The surface this binder covered, on a galectin from Nasonia vitripennis, ran across several strands, their neighbouring loops and the edge of a helix. Aromatic and aliphatic side chains lay there among lysines and other polar groups.

Target sequence: MMLTLKTCRIKIGLELVGYVCSVEAPVQQKSFDLFKFGLSNGTKKVMCLIWGKELIDRHQPQVLLNRRLHVNKGLCKSSKFPKLLESQGFLPYEIIIQPNTTFNFFGVHTMLAGPPVVPPRQVNFDTIRDVEGKISIDGHIKAEFSPTASRYQNATYACGSITDGVHKIIVNISNYTVPVEVTRGMAVTVIGNIVNDPSIPLTISCADSTLITLREEEPLPELDLLRANRTLKRRTPPE

We began with this helical minibinder of 77 residues: GLKKLLKKIEKQFKKAKKQYKKSNKNDEKKEYFKYLEKFFKNLKEEFKKDDEDDEFFDKYMDFFLDMIELFMEILKQ

In silico complex, binder last:
């Protein structure tokens, strides 16, 4: 049964059916691990969260884009940032994966039933703080993409960064099966989604490596790359 | 702030642990308790290092409180 939620503060034993519509790179900060993915029925979507290395290791390798998934015994709670989720098209709830939660995968969501393509909004480092959703931004590679596979065994993601010579923006690639052939200073265009989490620096999430493309422009000099250490912070949406 | 929140978490976790010990334990409840126990241990170790205000740390603590409350509801079943 697809999710039909009213107002829900906490609901135990929730059952959901949908397909994986988004996968965010796991966040590891000190001894705390968080993995986030979206679950959609084609018209509505909800953000799912897994906390803790062991629980993440159990599920994350199988949580792949477009796989159909039945979640049993999830915890539904209201988000602390409902308008942030709604700006990304999510319901204002979070589904917390618990130790007793079970996942049953049963096929793949077909391309013919996919949503309409939303064109990315062109932005730059001066305007990106003020936009949400899918964007396109030009920049230069600062940190090359470092694959991370050993922690999650069956999945590979990568983290890197781009710069305009002053600021840097973190870029995560959720599915890094084909390496991006870029080096420091190279001019690129990045198409991805703004990660709506005010607890981290401004980050762009790319579904795969094809969303990073080379531009024919002179590379940024190393001195300018070294200076570009200032992060951007996403503005908190009004309540 | 953070010290007060940690004390609240310690109080709630001790309460949940007491209820767990009195409950009819099954494999589901045991796994859940081990999960909470590991989170509590990690929280205490990180808190000893430095009291730096961190939005991610606040998010973690908030999550942990919710999970403790949920576990106590599960134990009533």
């Amino acid at each position: 049964m697809m999710l039909t939620l009213k107002t829900c503060r906490i609901k135990i034993g929730l059952e959901l059916v949908g397909y994986v519509c988004s996968v965010e790179a796991p966040v590891q900060q000190k001894s705390f691990d968080l993995f986030k993915f979206g679950l959609s029925n084609g018209t509505k979507k909800v953000m799912c969260l897994i906390w803790g290395k062991e629980l993440i290791d159990r599920h994350q390798p199988q949580v792949l884009l477009n796989r159909r998934l039945h979640v049993n015994k999830g915890l539904c709670k209201s988000s602390k940032f409902p308008k942030l989720l709604e700006s990304q098209g999510f319901l204002p709830y979070e589904i917390i994966i618990q130790p007793n939660t079970t996942f049953n995968f049963f096929g793949v969501h077909t391309m013919l039933a996919g949503p309409p393509v939303v064109p990315p909004r062109q932005v730059n480092f001066d305007t990106i703080r003020d936009v949400e959703g899918k964007i396109s931004i030009d920049g230069h590679i600062k940190a090359e993409f470092s694959p991370t596979a050993s922690r999650y065994q069956n999945a590979t993601y990568a983290c890197g960064s781009i710069t305009d010579g002053v600021h840097k923006i973190i870029v995560n690639i959720s599915n890094y099966t084909v390496p991006v052939e870029v080096t420091r200073g190279m001019a690129v265009t990045v198409i991805g989604n703004i990660v709506n989490d005010p607890s981290i620096p401004l980050t762009i999430s790319c579904a795969d490596s094809t969303l990073i493309t080379l531009r024919e422009e002179e590379p940024l000099p190393e001195l300018d790359l070294l200076r570009a250490n200032r992060t951007l912070k996403r503005r908190t949406p009004p309540e | 702030g953070l010290k007060k929140l940690l004390k609240k978490i310690e109080k709630q976790f001790k309460k949940a642990k007491k209820q767990y010990k009195k409950s009819n334990k099954n494999d589901e409840k045991k796994e859940y308790f081990k999960y909470l126990e590991k989170f509590f241990k990690n929280l205490k170790e990180e808190f000893k290092k430095d009291d730096e205000d961190d939005e991610f740390f606040d998010k973690y603590m908030d999550f942990f409180l919710d999970m403790i409350e949920l576990f106590m509801e599960i134990l009533k079943q």

Every structure and outcome here was computed with a structural model, and none was verified by measurement. Each mutant was compared with its parent, the best design up to that point.

## Mutant 1: K59E

In the binder's third helix, K59 formed a salt bridge with target D197. Following K59E, the binder was predicted to bind about as strongly as before. The glutamate lay against target W51, near the like charge of E94, so the bridge seemed dispensable. We kept the parent.

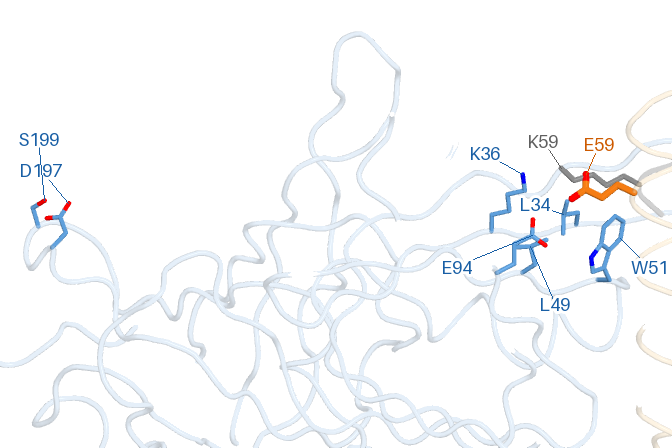
K59E near target W51, E94 and D197, with the old side chain gray, the new one orange and target residues blue. Only one of the repeated predictions is pictured each time, with dashes for its possible hydrogen bonds; some don't hold up in repeat predictions, and the text doesn't count them.

## Mutant 2: D66F

Further along that helix, D66 paired with target K77. With D66F, the binder was expected to hold just as tightly. The ring packed against target I10, L75 and K77, perhaps making up for the lost charge pair. Binder E28 also lost its bridge to target K73. The parent stayed.

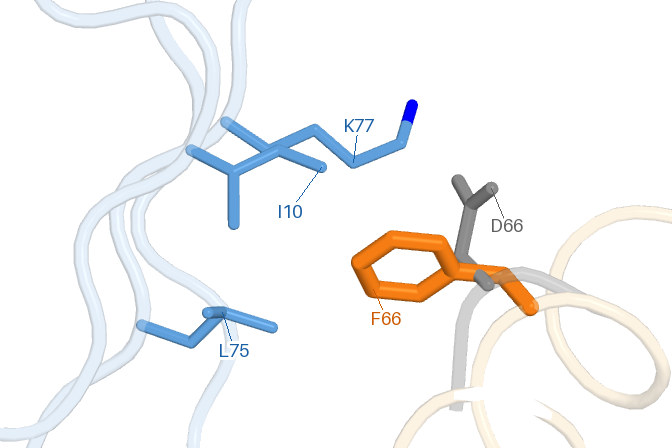
D66F with target I10, L75 and K77.

## Mutant 3: E28Q and L43D

In the second helix, E28 bridged to target K73 and touched N100, while L43 rested on target F32. When the binder carried E28Q and L43D, its predicted affinity fell sharply, and the model could not place it reliably. A carboxylate against an aromatic ring was a plausible cause, but the two mutations could not be separated. We dropped both.

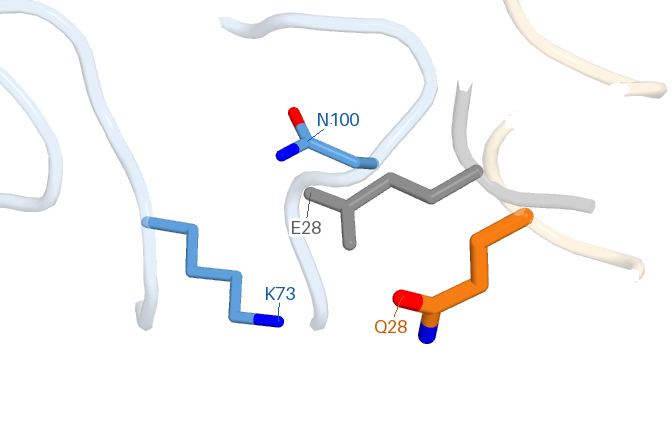
E28Q with target K73 and N100.

## Mutant 4: Y32P

Binder Y32, in the second helix, hydrogen-bonded to target Q98 and lay against Q98 and P99. The computation for Y32P gave far weaker binding, with no dependable pose, and we discarded it. Proline removed the ring and could also have distorted the helix.

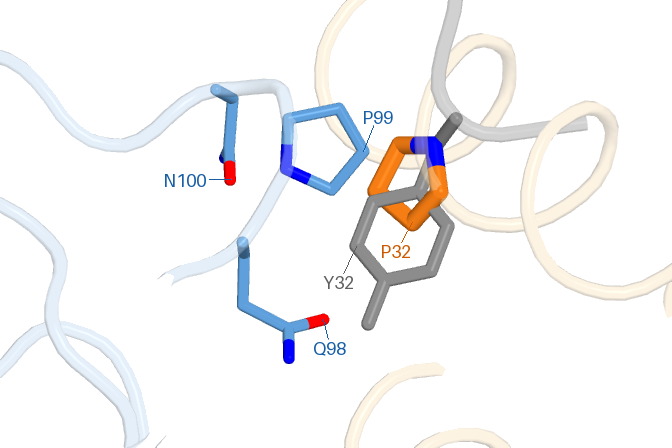
Y32P with target Q98, P99 and N100.

## Mutant 5: Y32A

Y32A replaced the same tyrosine, beside target Q98 and P99, with alanine. Following this mutation, modelled binding was far weaker and the placement uncertain. Alanine suits helices, so the loss of the tyrosine side chain probably explained both results at this position. Y32 stayed.

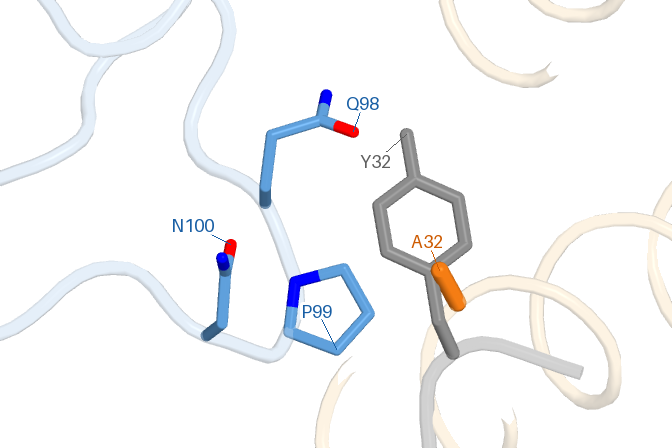
Y32A with target Q98, P99 and N100.

## Mutant 6: E28F

We returned to binder E28, next to target K73 and N100. Edited by E28F, the binder was expected to bind less strongly, and no convincing pose emerged. Mutant 2 had lost the K73 bridge at no evident cost, so the trouble may have been a bulky, nonpolar ring at a polar site. We kept the glutamate.

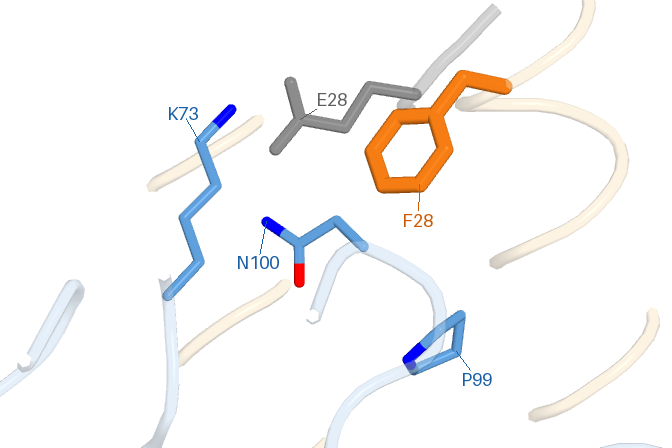
E28F with target K73, P99 and N100.

## Mutant 7: D62H and D66G

Binder D62 and D66, one turn apart, formed salt bridges with target K80 and K77 respectively. With D62H and D66G, predicted affinity dropped steeply, and the binding mode was unresolved. Removing both charges might have been too much, or glycine might have loosened the helix. Neither mutation could be blamed alone, and neither was kept.

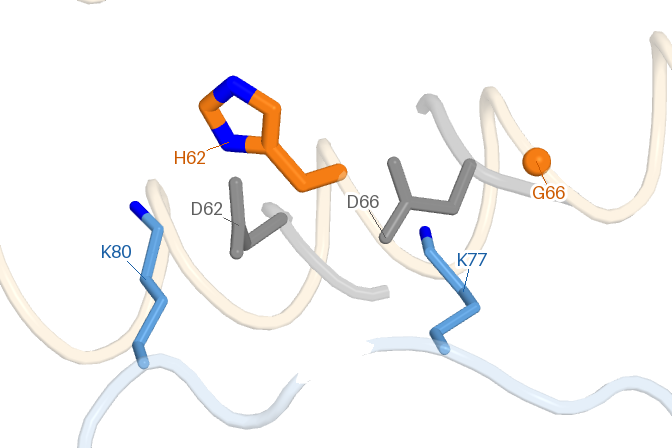
D62H and D66G with target K77 and K80.

## Mutant 8: F56L and K59M

In the third helix, F56 contacted target Q29 and F32, and K59 paired with target D197. Computed binding for F56L with K59M was essentially unaltered. The binder shifted, bringing the leucine against target F32 and W51 and the methionine against F81 and Y152. Binder D54 gained a bridge to target R151. The new contacts apparently only balanced the old, and the parent remained.

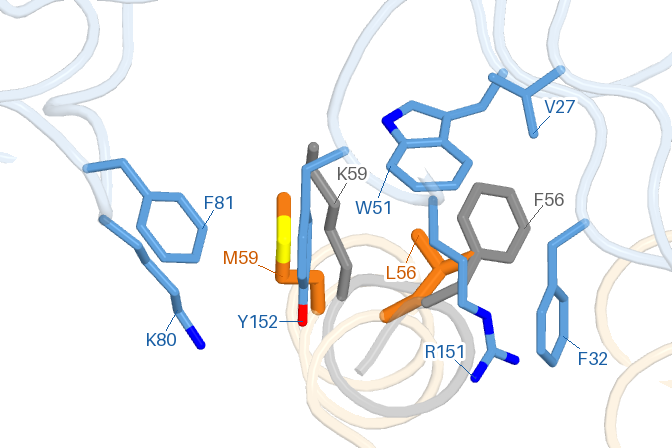
F56L and K59M with target F32, W51, F81 and Y152.

## Mutant 9: F56Q and F63W

Binder F56 lay on target Q29 and F32, and F63, two turns on, lay on target W51 and I96. Following F56Q and F63W, the binder was predicted to bind more weakly, without a trustworthy pose. Glutamine may have been too polar for this patch, or tryptophan too large. We set the pair aside.

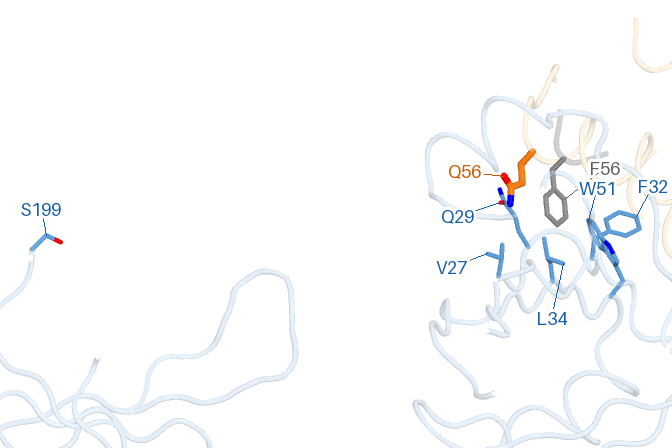
F56Q with target Q29, F32 and W51.

## Mutant 10: E73K

Binder E73, late in the third helix, had no lasting contact with the target. Given E73K, the binder was expected to bind about as strongly. The lysine found no steady partner either, which probably explained why reversing the charge mattered so little. It was not retained.

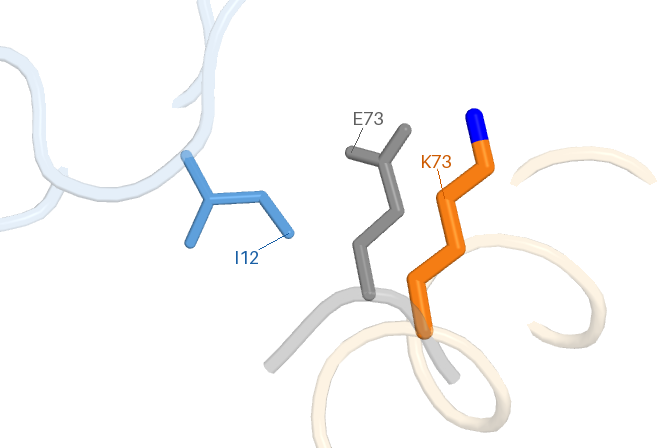
E73K with target I12.

## Mutant 11: L43Y

Binder L43 sat against target F32. When the binder carried L43Y, its modelled affinity held steady. The tyrosine only grazed F32, while binder D51, in a loop, gained a salt bridge to target K30. Close packing at position 43 thus seemed negotiable, but we stayed with the parent.

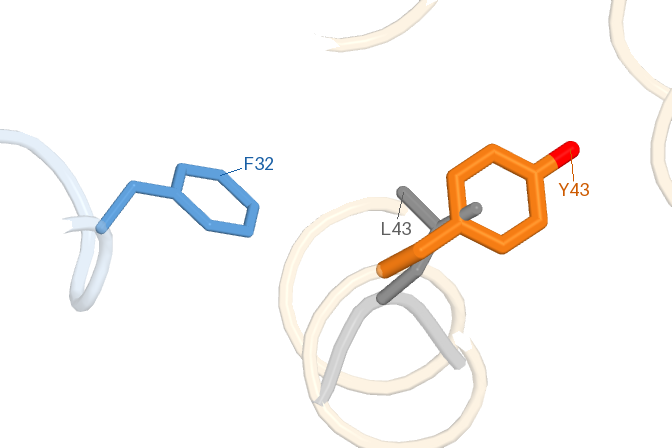
L43Y with target F32.

## Mutant 12: Y35W and E46K

In the second helix, Y35 hydrogen-bonded to the backbone of target W51 and touched L55 and P99. Binder E46 lay along target K30, S31 and F32, bonding to the side chain and backbone of S31. For Y35W with E46K, the computation gave weaker binding and no settled pose. Tryptophan lacks the tyrosine hydroxyl, and lysine cannot accept hydrogen bonds as glutamate does, so either could have been responsible. Both were dropped.

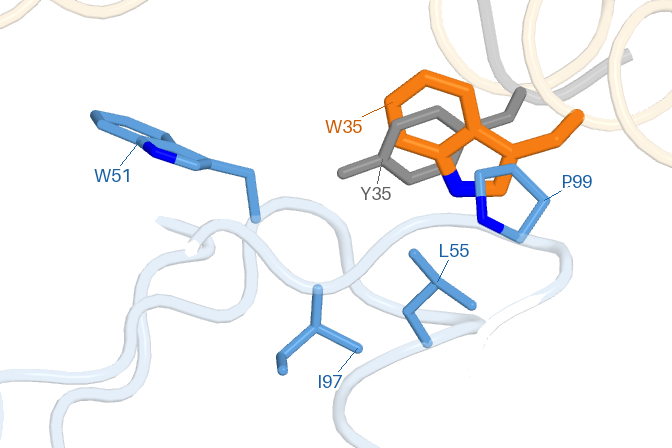
Y35W with target W51, L55 and P99.

## Mutant 13: Y60F

Binder Y60, in the third helix, rested on target F32 and W51. Following Y60F, the binder was predicted to bind far more strongly. Phenylalanine kept both partners. Binder N42 gained contact with target S31 and binder M67 with target Q98, while binder Y32 stopped packing against Q98. The mutation removed only a hydroxyl, which had probably been costly to bury among aromatic rings. This mutant became the parent.

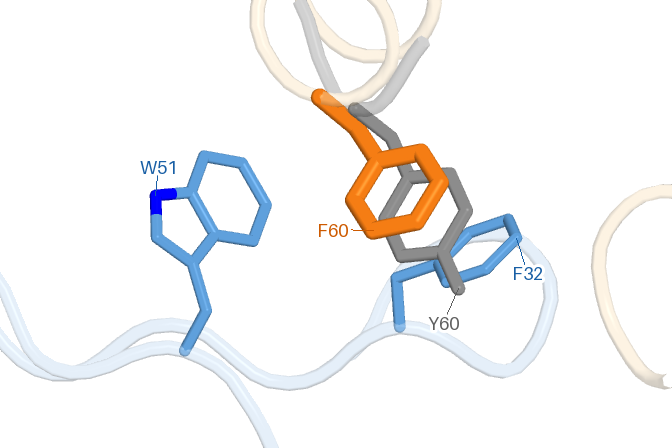
Y60F with target F32 and W51.

## Mutant 14: K59E

In the new parent, K59 touched target W51 and sat near the like charge of target K36. With K59E, the binder was expected to bind just as strongly. Glutamate still touched W51 but approached target E94, seemingly trading one repulsion for another. We kept the lysine.

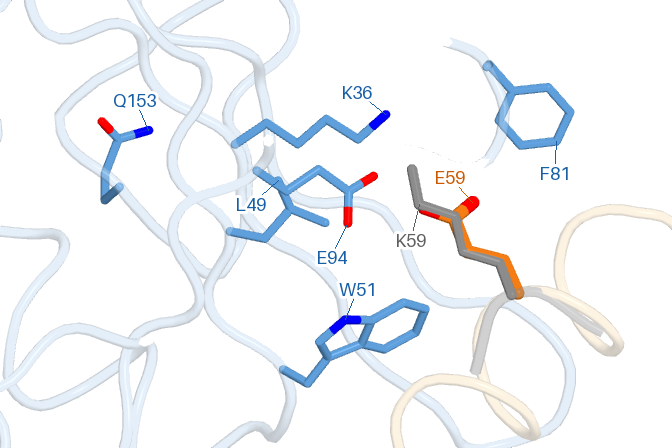
K59E with target K36, W51 and E94.

## Mutant 15: N42G and M67Q

N42, in the binder's second helix, contacted target S31 and F32, and M67, in the third, contacted target I96 and Q98. With N42G and M67Q, predicted affinity hardly moved. Glycine scarcely reached the target, while glutamine hydrogen-bonded to Q98. A gain and a loss may have cancelled, and the parent stood.

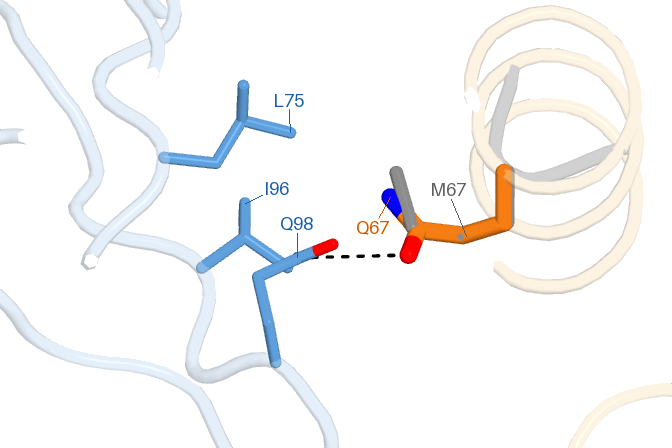
M67Q with target L75, I96 and Q98, the old binder laid onto the new pose.

## Mutant 16: E45K and M67Q

Binder E45, in the second helix, had no stable target contact, while M67 lay on target I96 and Q98. The computation for E45K with M67Q gave tighter binding. Glutamine again bonded to Q98, and the lysine had no regular partner. As in mutant 15, binder D62 moved its salt bridge from target K77 to K80. The new hydrogen bond may have helped, now with binder N42 intact, but neither mutation was tested alone, and the contacts did not explain any effect of E45K. Both were carried forward.

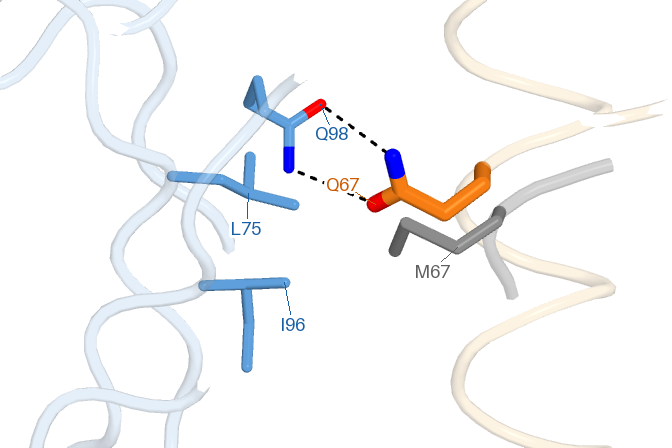
M67Q with target L75, I96 and Q98.

## Mutant 17: F39Q

Binder F39, in the second helix, packed against target F32, W51 and G52. Following F39Q, modelled binding was far weaker. Glutamine merely brushed W51 and G52, and binder E31 lost contact with target P99. A flexible amide was probably a poor substitute for a ring on this hydrophobic surface. We kept F39.

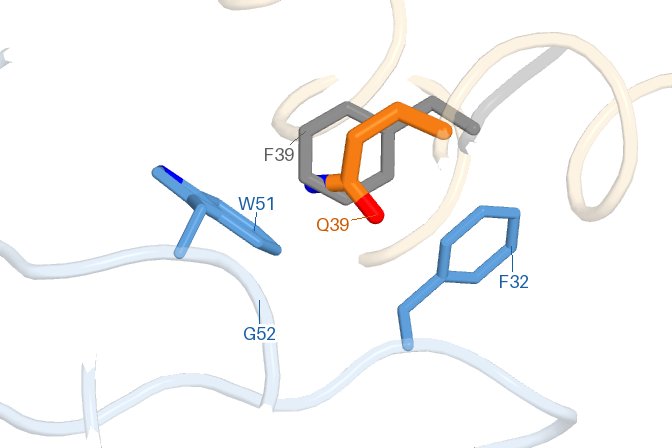
F39Q with target F32, W51 and G52.

## What the target asked of a binder

The best design was mutant 16, carrying E45K, Y60F and M67Q. It was predicted to bind far more strongly than the starting design, with a confidently modelled interface.

Final sequence: GLKKLLKKIEKQFKKAKKQYKKSNKNDEKKEYFKYLEKFFKNLKKEFKKDDEDDEFFDKFMDFFLDQIELFMEILKQ

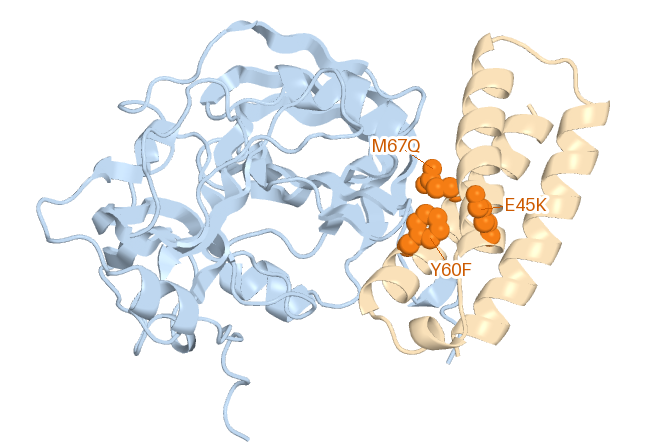
The whole final complex, with the target pale blue, the binder pale orange and the side chains that differ from the start as orange spheres.

The predictions favored a hydrophobic centre over target F32 and W51, supplied by binder F39, F56, F60 and F63. The clearest evidence was for phenylalanine over glutamine at 39 and over tyrosine at 60. Binder L43 and L70 extended the nonpolar contact, the latter to target I12 and L75.

Around that centre, they favored tyrosine at binder position 32, against target Q98 and P99, and glutamate over phenylalanine at 28, beside target N100. Binder Y35, E46 and Q67 hydrogen-bonded to target W51, S31 and Q98 respectively, and binder E31, D62 and D66 paired with target R58, K80 and K77, although these were mostly changed in pairs or not at all. Binder positions 59 and 73 tolerated either charge, and 66 accepted a ring.

The predictions argued against putting polar groups in the aromatic centre, replacing binder Y32 with alanine or proline, and exchanging both aspartates facing target K77 and K80 for histidine and glycine.